Substitutions in a nanobody against an S24/S26 peptidase domain protein

The surface covered by this binder combined a patch of leucine and isoleucine side chains on beta strands, a loop bearing a cysteine, and several acidic residues. It belonged to a Peptidase S24/S26A/S26B/S26C domain-containing protein from Alphaproteobacteria. The binder, a 123-residue nanobody, initially met it with the CDR2 and CDR3 loops and a framework arginine.

Target sequence: MATGQSSFFEPPVPASALKHPDLRIQQVLCDAMEPTYRRGRDYVMVLPVDRYQYPSIYVIELCGEPIIRRVERRLDGRYEIMTDRKEYSNHFLTHQEFNDCVLGIVVADIKVRDERMIREVTQ

Starting nanobody: QVQLVESGGGLVQAGGSLRLSCTASGRTISGLSLAWFRQAPGKERDRVSAISWPIDFTWYHDSVKGRFTISRDNAKNTVYLQMNSLKPEDTAVYYCAAWESKSGLKSEDGFYWGQGTQVTVSS

Modelled complex:
């Protein structure tokens, strides 16, 4: 937000900002976030972070794999690592444990409409 | 500095089972992700299975899913690989590996490695 001046309307994020080289595209590889994300069909745009920001969806490293989870801070100060699919168990991490495994925060979702057309571009 | 020592390898007939153990010294395995790799003669070293820290997520190569099970016992400072329904193609030197959080996405140069244990599966 601009400091020293008030705005009654913030402009939308320009398309050029979504091409910033720090932003990463991460495929959803697990079904643990259904129905929010579909395994293998959805992607997320990720901004690298090295610590908790606020309640949101994050990418964390587990087993050398990027894993997508919902994260929020509990009243006891620990971070709850949650799945949206009810069959999975939630986990709790200390502040240090979460910061040690976090890779980034999800800033946008990418829903692929036409996989065939995308594949044809890459051929 | 951590030293990893594998044990439990040997000769077994196809269809048999073996349990590999990897015991760490010099530091606790708490705080480390752990993996088993294998290398057959003339082949590249492949990751077989992994178990993460701080959440014990497990990963399995498709060729071993349903047959192999990785587990860790932090109190004994040991990681295990239970190998069931062994096939001749599982014949390899099996290596235990460990890494600190986020290092697994960067490169294997930061991994701690054991010396390996031979597994031979006869027809």
């Amino acid at each position: 937000m601009a400091t020293g001046q008030s705005s009654f309307f913030e402009p939308p994020v320009p398309a050029s900002a979504l091409k910033h080289p720090d932003l990463r595209i991460q495929q959803v590889l697990c079904d643990a976030m259904e129905p929010t994300y579909r395994r293998g069909r959805d992607y997320v745009m990720v901004l690298p972070v090295d610590r908790y920001q606020y309640p949101s969806i994050y990418v964390i490293e587990l087993c050398g794999e990027p894993i997508i989870r919902r994260v929020e801070r509990r009243l006891d100060g620990r971070y709850e690592i949650m799945t949206d699919r009810k069959e999975y168990s939630n986990h709790f991490l200390t502040h240090q444990e979460f910061n040690d495994c976090v890779l980034g925060i999800v800033v946008a979702d990418i829903k692929v409409r036409d996989e065939r057309m995308i594949r044809e571009v890459t051929q | 500095q951590v030293q990893l020592v594998e044990s439990g390898g040997g000769l077994v007939q196809a269809g048999g089972s073996l349990r590999l153990s990897c015991t760490a010294s010099g530091r606790t395995i708490s705080g480390l992700s752990l993996a088993w790799f294998r290398q057959a003669p003339g082949k590249e070293r492949d990751r077989v299975s992994a178990i993460s820290w701080p959440i014990d997520f497990t990963w399995y190569h498709d060729s071993v899913k349903g047959r192999f099970t990785i587990s860790r016992d932090n109190a004994k400072n040991t990681v295990y690989l239970q190998m069931n329904s062994l096939k001749p193609e599982d014949t390899a030197v099996y290596y235990c590996a460990a890494w600190e959080s986020k290092s697994g996405l960067k490169s294997e140069d930061g991994f701690y490695w054991g010396q390996g244990t031979q597994v031979t599966v006869s027809s």

All structures and outcomes described here were computed, and none was tested in the laboratory. Residues are numbered sequentially along each chain, with no antibody numbering scheme. Each mutant was made from the best nanobody so far, called the template, and compared with it. Substituted residues always belong to the binder.

1. With leucine in place of Trp99, predicted affinity went sharply down. In the template, this CDR3 tryptophan lay against the target's loop cysteine, Cys63, whereas the mutant could not be placed reliably on the target. The broad indole ring may have been needed to cover the cysteine or to support the shape of CDR3, and it was kept.

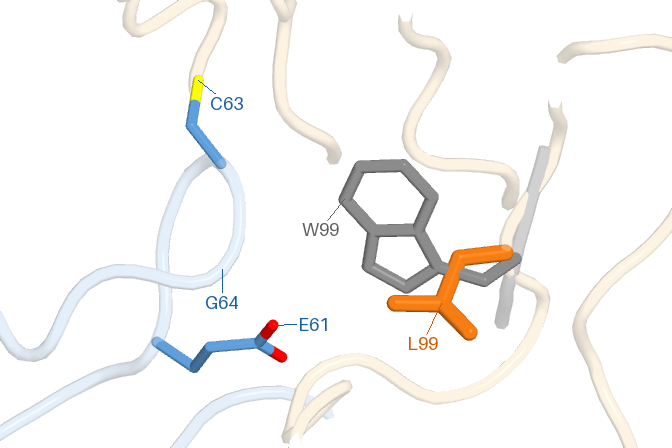
Leucine in place of Trp99, overlaid on the template's pose, with the old side chain gray, the new one orange, and target Glu61, Cys63 and Gly64 blue. Throughout, dashed lines are the polar contacts of just the one model drawn; the description keeps to bonds found in a majority of the models.

2. Phenylalanine in place of Ile55, together with aspartate in place of Ser103, appeared highly detrimental to predicted binding. Ile55 in CDR2 had nestled among target Leu62, Ile81, His91 and Leu93, while Ser103 in CDR3 had no lasting contact. No dependable complex emerged. A rigid ring might have crowded the hydrophobic patch, or the new negative charge might have been repelled by the acidic surface.

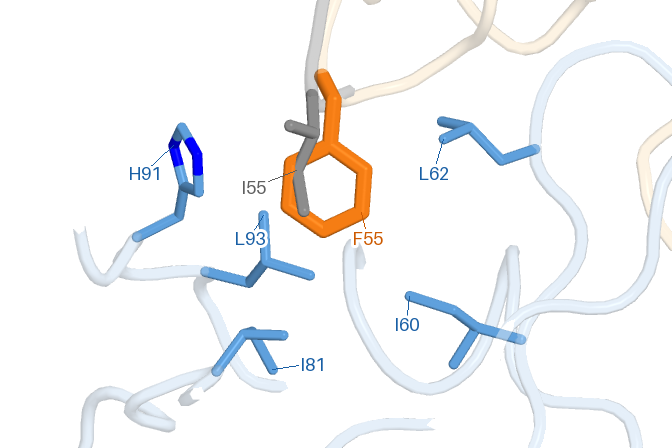
Phenylalanine in place of Ile55, with target Ile60, Leu62, Ile81, His91 and Leu93.

3. The binder with tyrosine in place of Gly104 and histidine in place of Leu105 was predicted to be a far weaker hit than the template. In CDR3, Gly104 had grazed target Glu61, and Leu105 had rested on target Glu61, Gly64 and Leu103. The mutant's position was uncertain, perhaps because the loop could not accommodate one or both rings.

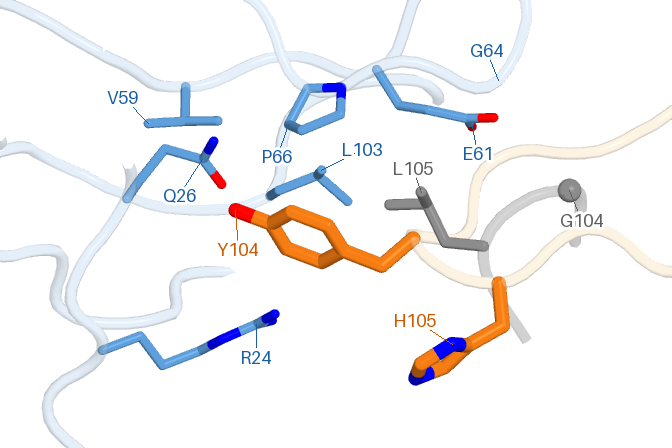
Tyrosine in place of Gly104 and histidine in place of Leu105, with target residues including Glu61, Gly64 and Leu103.

4. The mutant with tyrosine in place of Phe57 and glutamine in place of Ser101 was classed as affinity-enhancing in the prediction and became the template. Tyr57 kept the ring's contacts with target Leu62 and Cys63 and extended them to Glu65 and Ile67. Where Ser101 had leaned on target Asp100, the longer glutamine hydrogen-bonded to the backbone of target Glu61 and met target Cys101. Binder Ser103 also gained a backbone hydrogen bond with target Asp100, while binder Trp59 and Trp99 left target Cys63 and binder Lys102 lost its bond to target Glu61. Either substitution could have driven the gain.

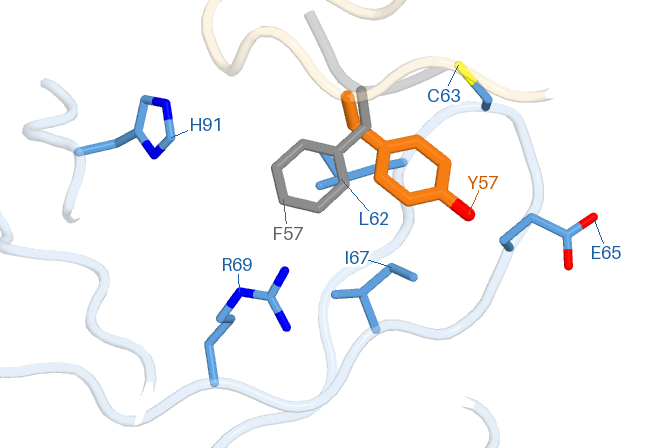
Tyrosine in place of Phe57, with target residues including Leu62, Cys63, Glu65 and Ile67.

5. With histidine in place of Trp53 and leucine in place of Ile55, predicted affinity went up, and both were carried forward. Position 53 only brushed target Glu97 before and after. Leu55 retained target Leu62, His91 and Leu93 but no longer reached Ile81. Elsewhere, binder Gln101 settled against target Asp100, and binder Arg47 lost its salt bridge to target Glu65. These contacts did not readily explain the improvement.

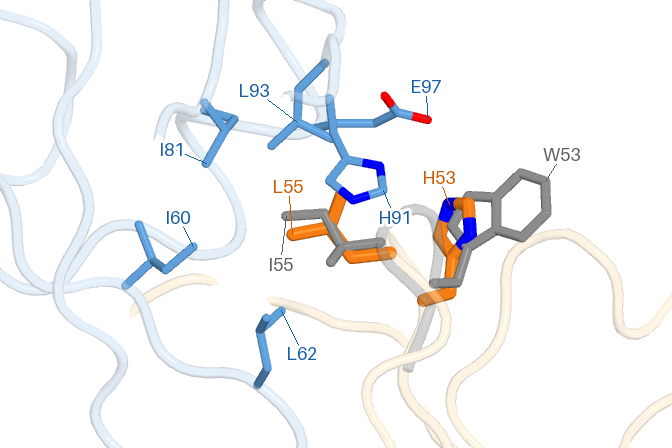
Histidine in place of Trp53 and leucine in place of Ile55, with target residues including Leu62, His91, Leu93 and Glu97.

6. Tryptophan in place of His53, isoleucine in place of Leu55, phenylalanine in place of Tyr57 and alanine in place of Gln101 together appeared very harmful to predicted binding. This restored the starting CDR2 and removed the glutamine, which had been hydrogen-bonding to the target backbone at Glu61 and Asp100. No reliable binding mode was found. Alanine's methyl group cannot make such bonds, but its effect could not be separated from the reversions.

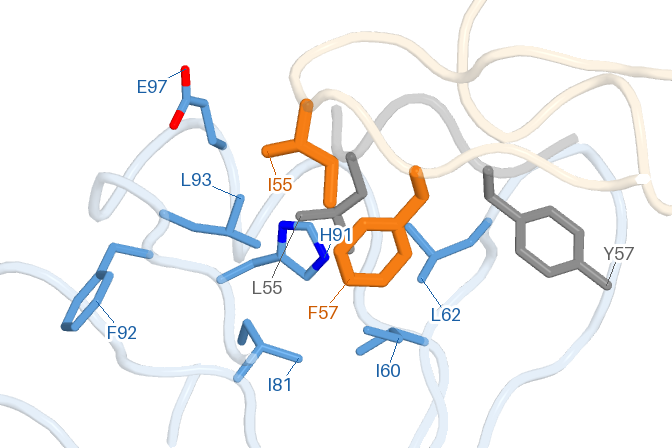
Phenylalanine in place of Tyr57 and isoleucine in place of Leu55, with target residues including Leu62, Ile81, His91 and Leu93.

7. The binder with isoleucine in place of Ser52 and threonine in place of Ser103 was modelled as a much weaker hit than the template. Ser52 had sat against target Leu62, and Ser103 had been skimming target Asp100. The mutant found no convincing position. A branched side chain may have been too bulky at position 52, although the threonine could also have contributed.

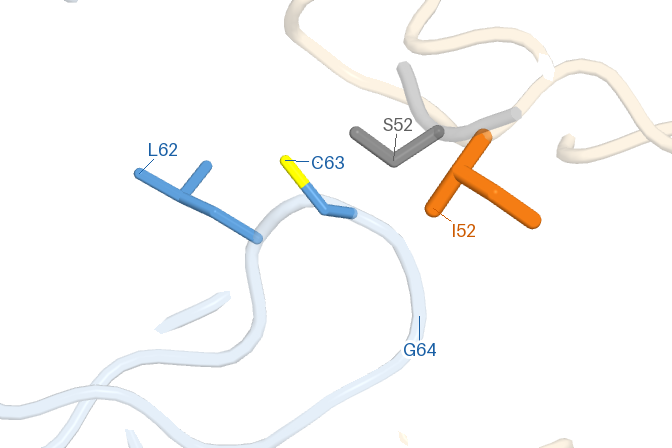
Isoleucine in place of Ser52, with target Leu62, Cys63 and Gly64.

8. The mutant with isoleucine in place of Leu55 and alanine in place of Gln101 was predicted to be strongly affinity-reducing. Ile55 held on to target Leu62 and His91 but lost Leu93. Ala101 still touched target Asp100, without the glutamine's hydrogen bonds or its contact with target Cys101. The binder shifted, drawing its Tyr57 off target Glu65 while its Arg47 regained the salt bridge and its Ser52 and Trp59 met target Cys63. Those gains apparently did not offset the losses at the substituted sites.

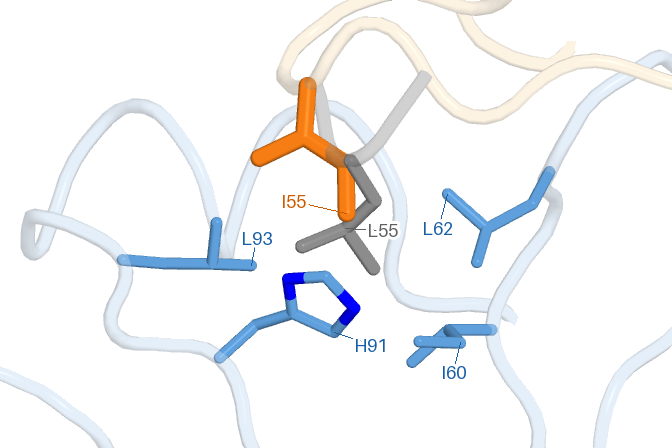
Isoleucine in place of Leu55, with target Ile60, Leu62, His91 and Leu93.

9. With isoleucine in place of Ser52 and valine in place of Leu105, computed affinity fell steeply. Ser52 had adjoined target Leu62, whereas Leu105 had no steady contact in this template, and the mutant gave no trustworthy complex. A second failure with Ile52 strengthened the suspicion of crowding there, though neither mutant tested it alone.

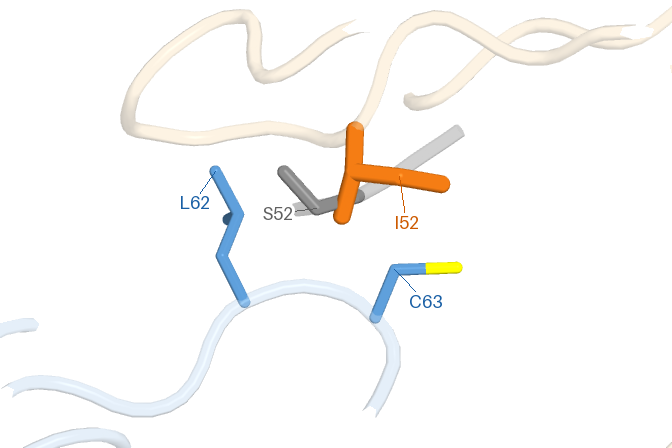
Isoleucine in place of Ser52, with target Leu62 and Cys63.

10. Arginine in place of Lys102 appeared inconsequential for predicted binding, and the lysine stayed. It had made only glancing contact with target Asp100, and the arginine did little more with target Glu61 and Asp100. Exchanging one positive side chain for another probably mattered little because neither engaged these acids closely.

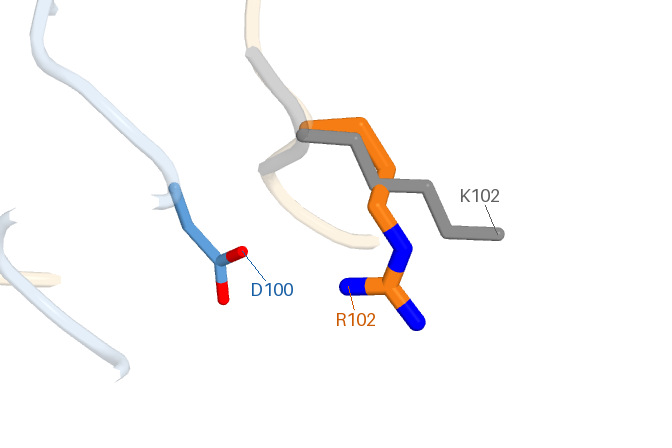
Arginine in place of Lys102, with target Asp100.

11. The binder with threonine in place of Gly31, phenylalanine in place of Tyr57, arginine in place of Ser103 and serine in place of Leu105 was a stronger predicted hit than the template and replaced it. Positions 31 (in CDR1) and 105 had no stable contact before or after. Phe57 kept target Leu62, Glu65 and Ile67 but released Cys63. Where Ser103 had merely grazed target Asp100, Arg103 lay along target Asp50, Asp100 and Val102. It hydrogen-bonded to the target backbone at Asn99 and Val102, and its own backbone paired with that of target Asp100. A long, positive hydrogen-bond donor suits such an acidic site, making arginine the likeliest contributor, though it was not tested alone.

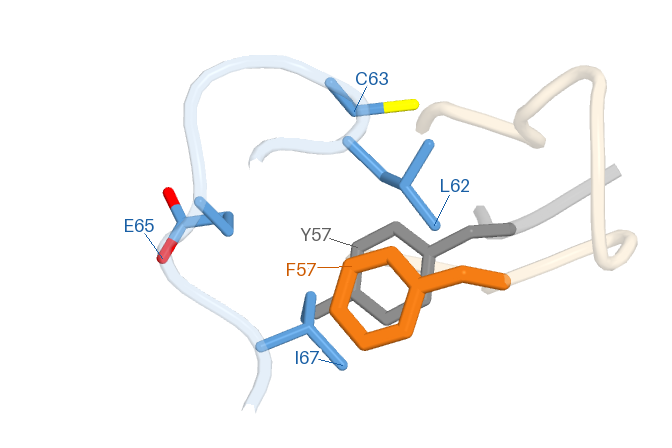
Phenylalanine in place of Tyr57, with target Leu62, Cys63, Glu65 and Ile67.

12. The mutant with leucine in place of Gly104 was classed as severely affinity-reducing in the prediction. The glycine had scarcely reached target Glu61, yet without it the binder had no well-defined placement. Glycine takes little room and permits backbone angles that other residues resist. Either property could explain this result and the earlier one involving tyrosine here.

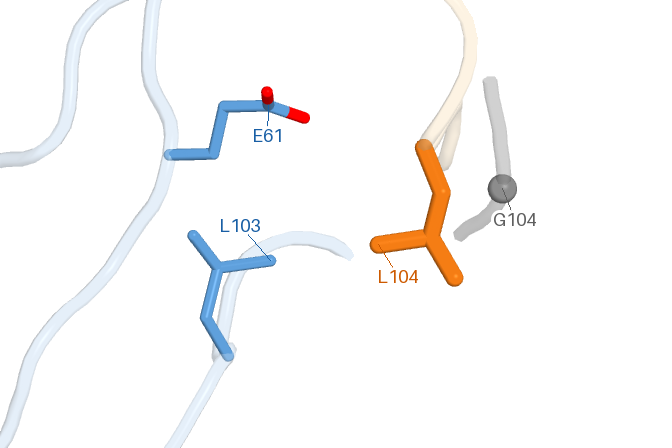
Leucine in place of Gly104, overlaid on the template's pose, with target Glu61 and Leu103.

13. With methionine in place of Leu55, predicted affinity rose, and this mutant became the template. The leucine had been contacting target Leu62, Ile81, His91 and Leu93. Methionine kept them all and added target Ile60. Binder Pro54 traded target Leu62 for Glu97, and binder Arg103 gained a hydrogen bond to the backbone of target Val49. As the only substitution, methionine earned the credit, probably because its flexible, unbranched chain reached farther into the hydrophobic patch.

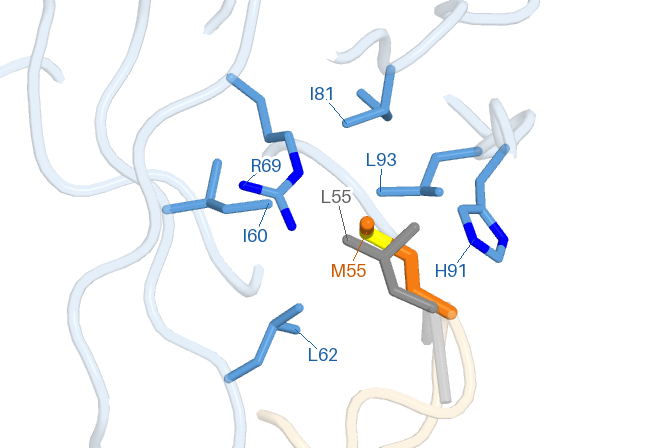
Methionine in place of Leu55, with target residues including Ile60, Leu62, Ile81, His91 and Leu93.

14. Valine in place of Trp59, with arginine in place of Lys102, appeared to make little difference to predicted binding, and neither was adopted. Trp59 had lain against target Glu65 and hydrogen-bonded to it, while valine touched target Cys63 and Glu65 without that bond. Position 102 stayed at the fringe of target Asp100. The salt bridge from binder Arg47 to target Glu65, present again in this template, was lost, as was the bond from binder Arg103 to target Val49. These polar contacts therefore seemed dispensable here.

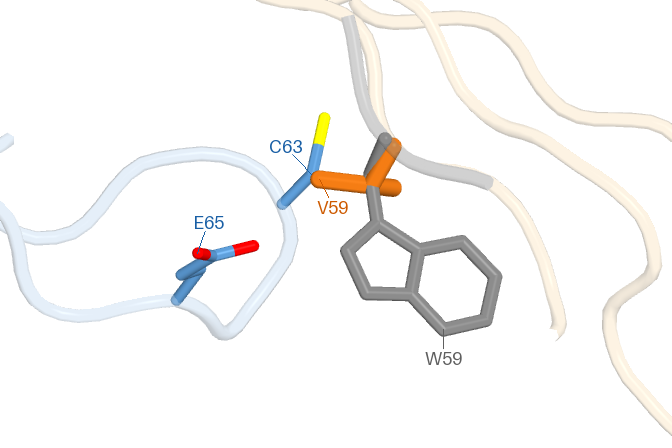
Valine in place of Trp59, with target Cys63 and Glu65.

15. The binder with alanine in place of Pro54 was predicted to be a far weaker hit than the template. Proline had rested on target Leu93 and Glu97, and alanine reached only Leu93. Binder His53 lost a hydrogen bond it had by then formed with target Glu97, and binder Arg47 lost its packing against target Cys63 and its salt bridge, although binder Phe57 picked up that cysteine. Such scattered effects suggested that proline's rigid ring helped to hold CDR2 in shape.

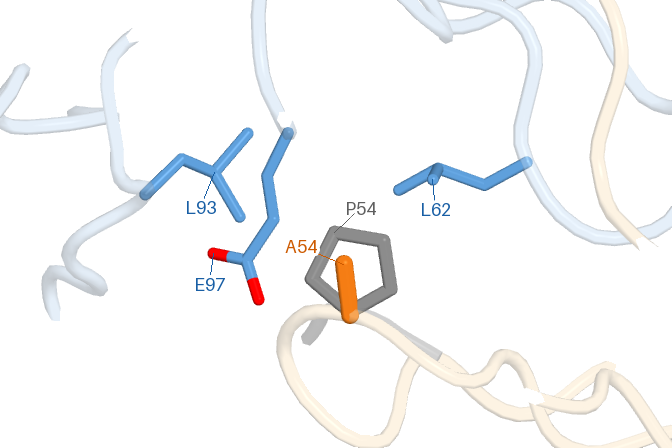
Alanine in place of Pro54, with target Leu62, Leu93 and Glu97.

16. The mutant with tyrosine in place of His53 and isoleucine in place of Met55 was computed to be strongly affinity-reducing. Tyrosine preserved the hydrogen bond to target Glu97, and binder Ser52 gained contact with target Cys63. Isoleucine kept target Leu62, Ile81 and His91 but gave up Ile60 and Leu93. Poorer filling of the patch by a shorter, branched chain was a plausible cause, though a cost from tyrosine could not be excluded.

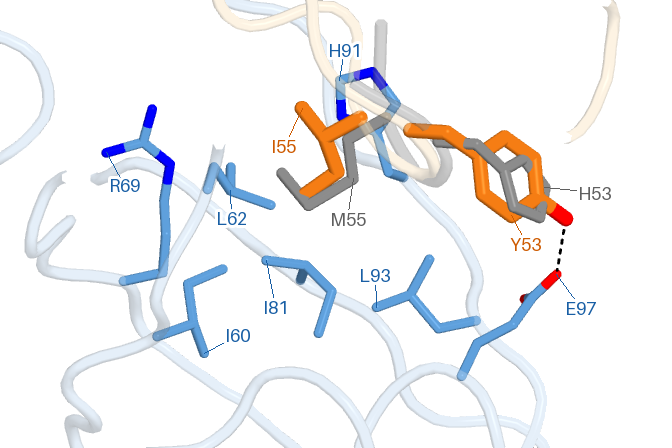
Tyrosine in place of His53 and isoleucine in place of Met55, with target residues including Ile60, Leu62, Leu93 and Glu97.

17. With isoleucine in place of Ala50, predicted affinity dropped sharply. Both side chains touched target Cys63, as Phe57 of the binder now did too. However, binder Arg47 lost its packing against that cysteine, its hydrogen bond to the cysteine's backbone and its salt bridge to target Glu65. The extra bulk seemed to have displaced the framework arginine, showing how a substitution can keep its own contact while spoiling a neighbor's.

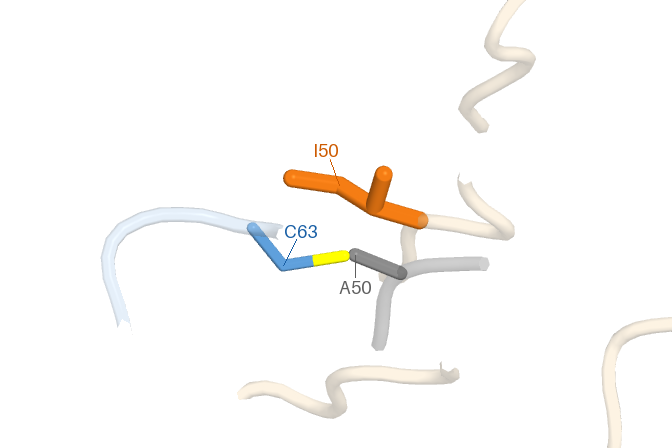
Isoleucine in place of Ala50, with target Cys63.

18. Glycine in place of each of Ser52, Trp59 and Arg103, with leucine in place of Phe57, appeared highly detrimental to predicted binding. The original CDR2 residues had together covered target Leu62, Glu65 and Ile67, and Arg103 had engaged target Val49, Asp50, Asp100 and Val102. No credible complex remained. The glycines probably removed contact surface and loosened both loops, but no single substitution could be blamed.

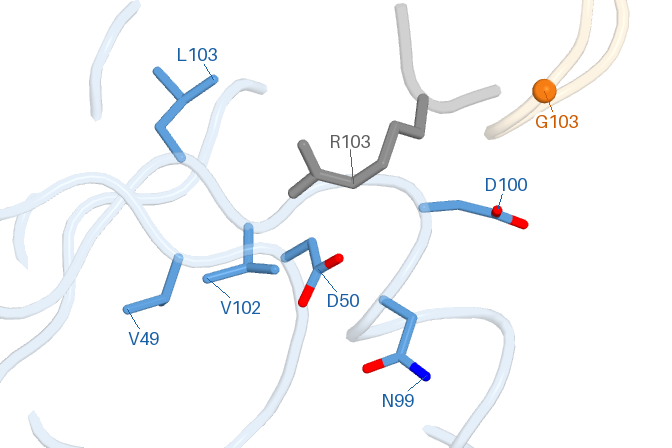
Glycine in place of Arg103, overlaid on the template's pose, with target residues including Val49, Asp50, Asp100 and Val102.

The best design overall was mutant 13, which was predicted to bind far better than the starting nanobody. It differed from the start by carrying Thr31, His53, Met55, Gln101, Arg103 and Ser105, and its interface was modelled with confidence.

Final nanobody: QVQLVESGGGLVQAGGSLRLSCTASGRTISTLSLAWFRQAPGKERDRVSAISHPMDFTWYHDSVKGRFTISRDNAKNTVYLQMNSLKPEDTAVYYCAAWEQKRGSKSEDGFYWGQGTQVTVSS

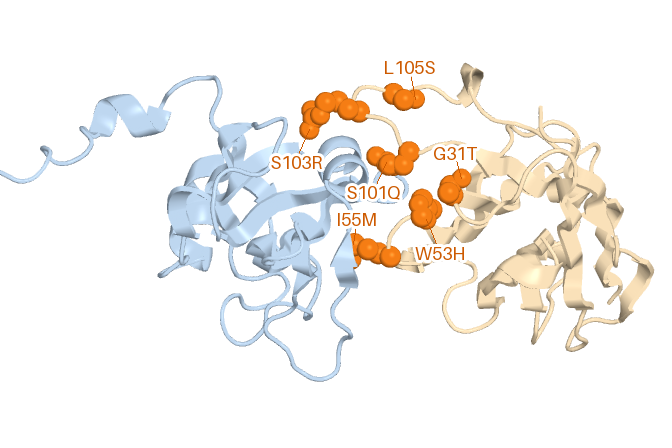
The whole final complex, with the target pale blue, the binder pale orange and the side chains that differ from the start shown as orange spheres.

Against this target, the predictions favored a CDR2 that filled the hydrophobic patch. Binder position 55 did best with a long, flexible, nonpolar methionine reaching target Ile60, Leu62, Ile81, His91 and Leu93. Beside it, the binder favored proline at 54, and the best design had a hydrogen-bonding histidine at 53 facing target Glu97. Both phenylalanine and tyrosine at 57 appeared in improved designs, covering target Leu62, Glu65 and Ile67. Around target Leu62 and Cys63, the preferred binder arrangement was small residues at 50 and 52, tryptophan at 99 and room for Arg47.

In CDR3, the predictions favored long hydrogen-bond donors, glutamine at 101 and arginine at 103, directed at the target backbone around Asp100, although each arrived with other substitutions. The binder tolerated arginine at 102 and, alongside it, valine at 59. The clearest changes to avoid, each tested alone, were added bulk at Ala50 or Gly104, alanine in place of Pro54 and leucine in place of Trp99. Combined substitutions also argued, less directly, against isoleucine at 52, phenylalanine or a return to isoleucine at 55, alanine at 101, and aspartate or glycine at 103.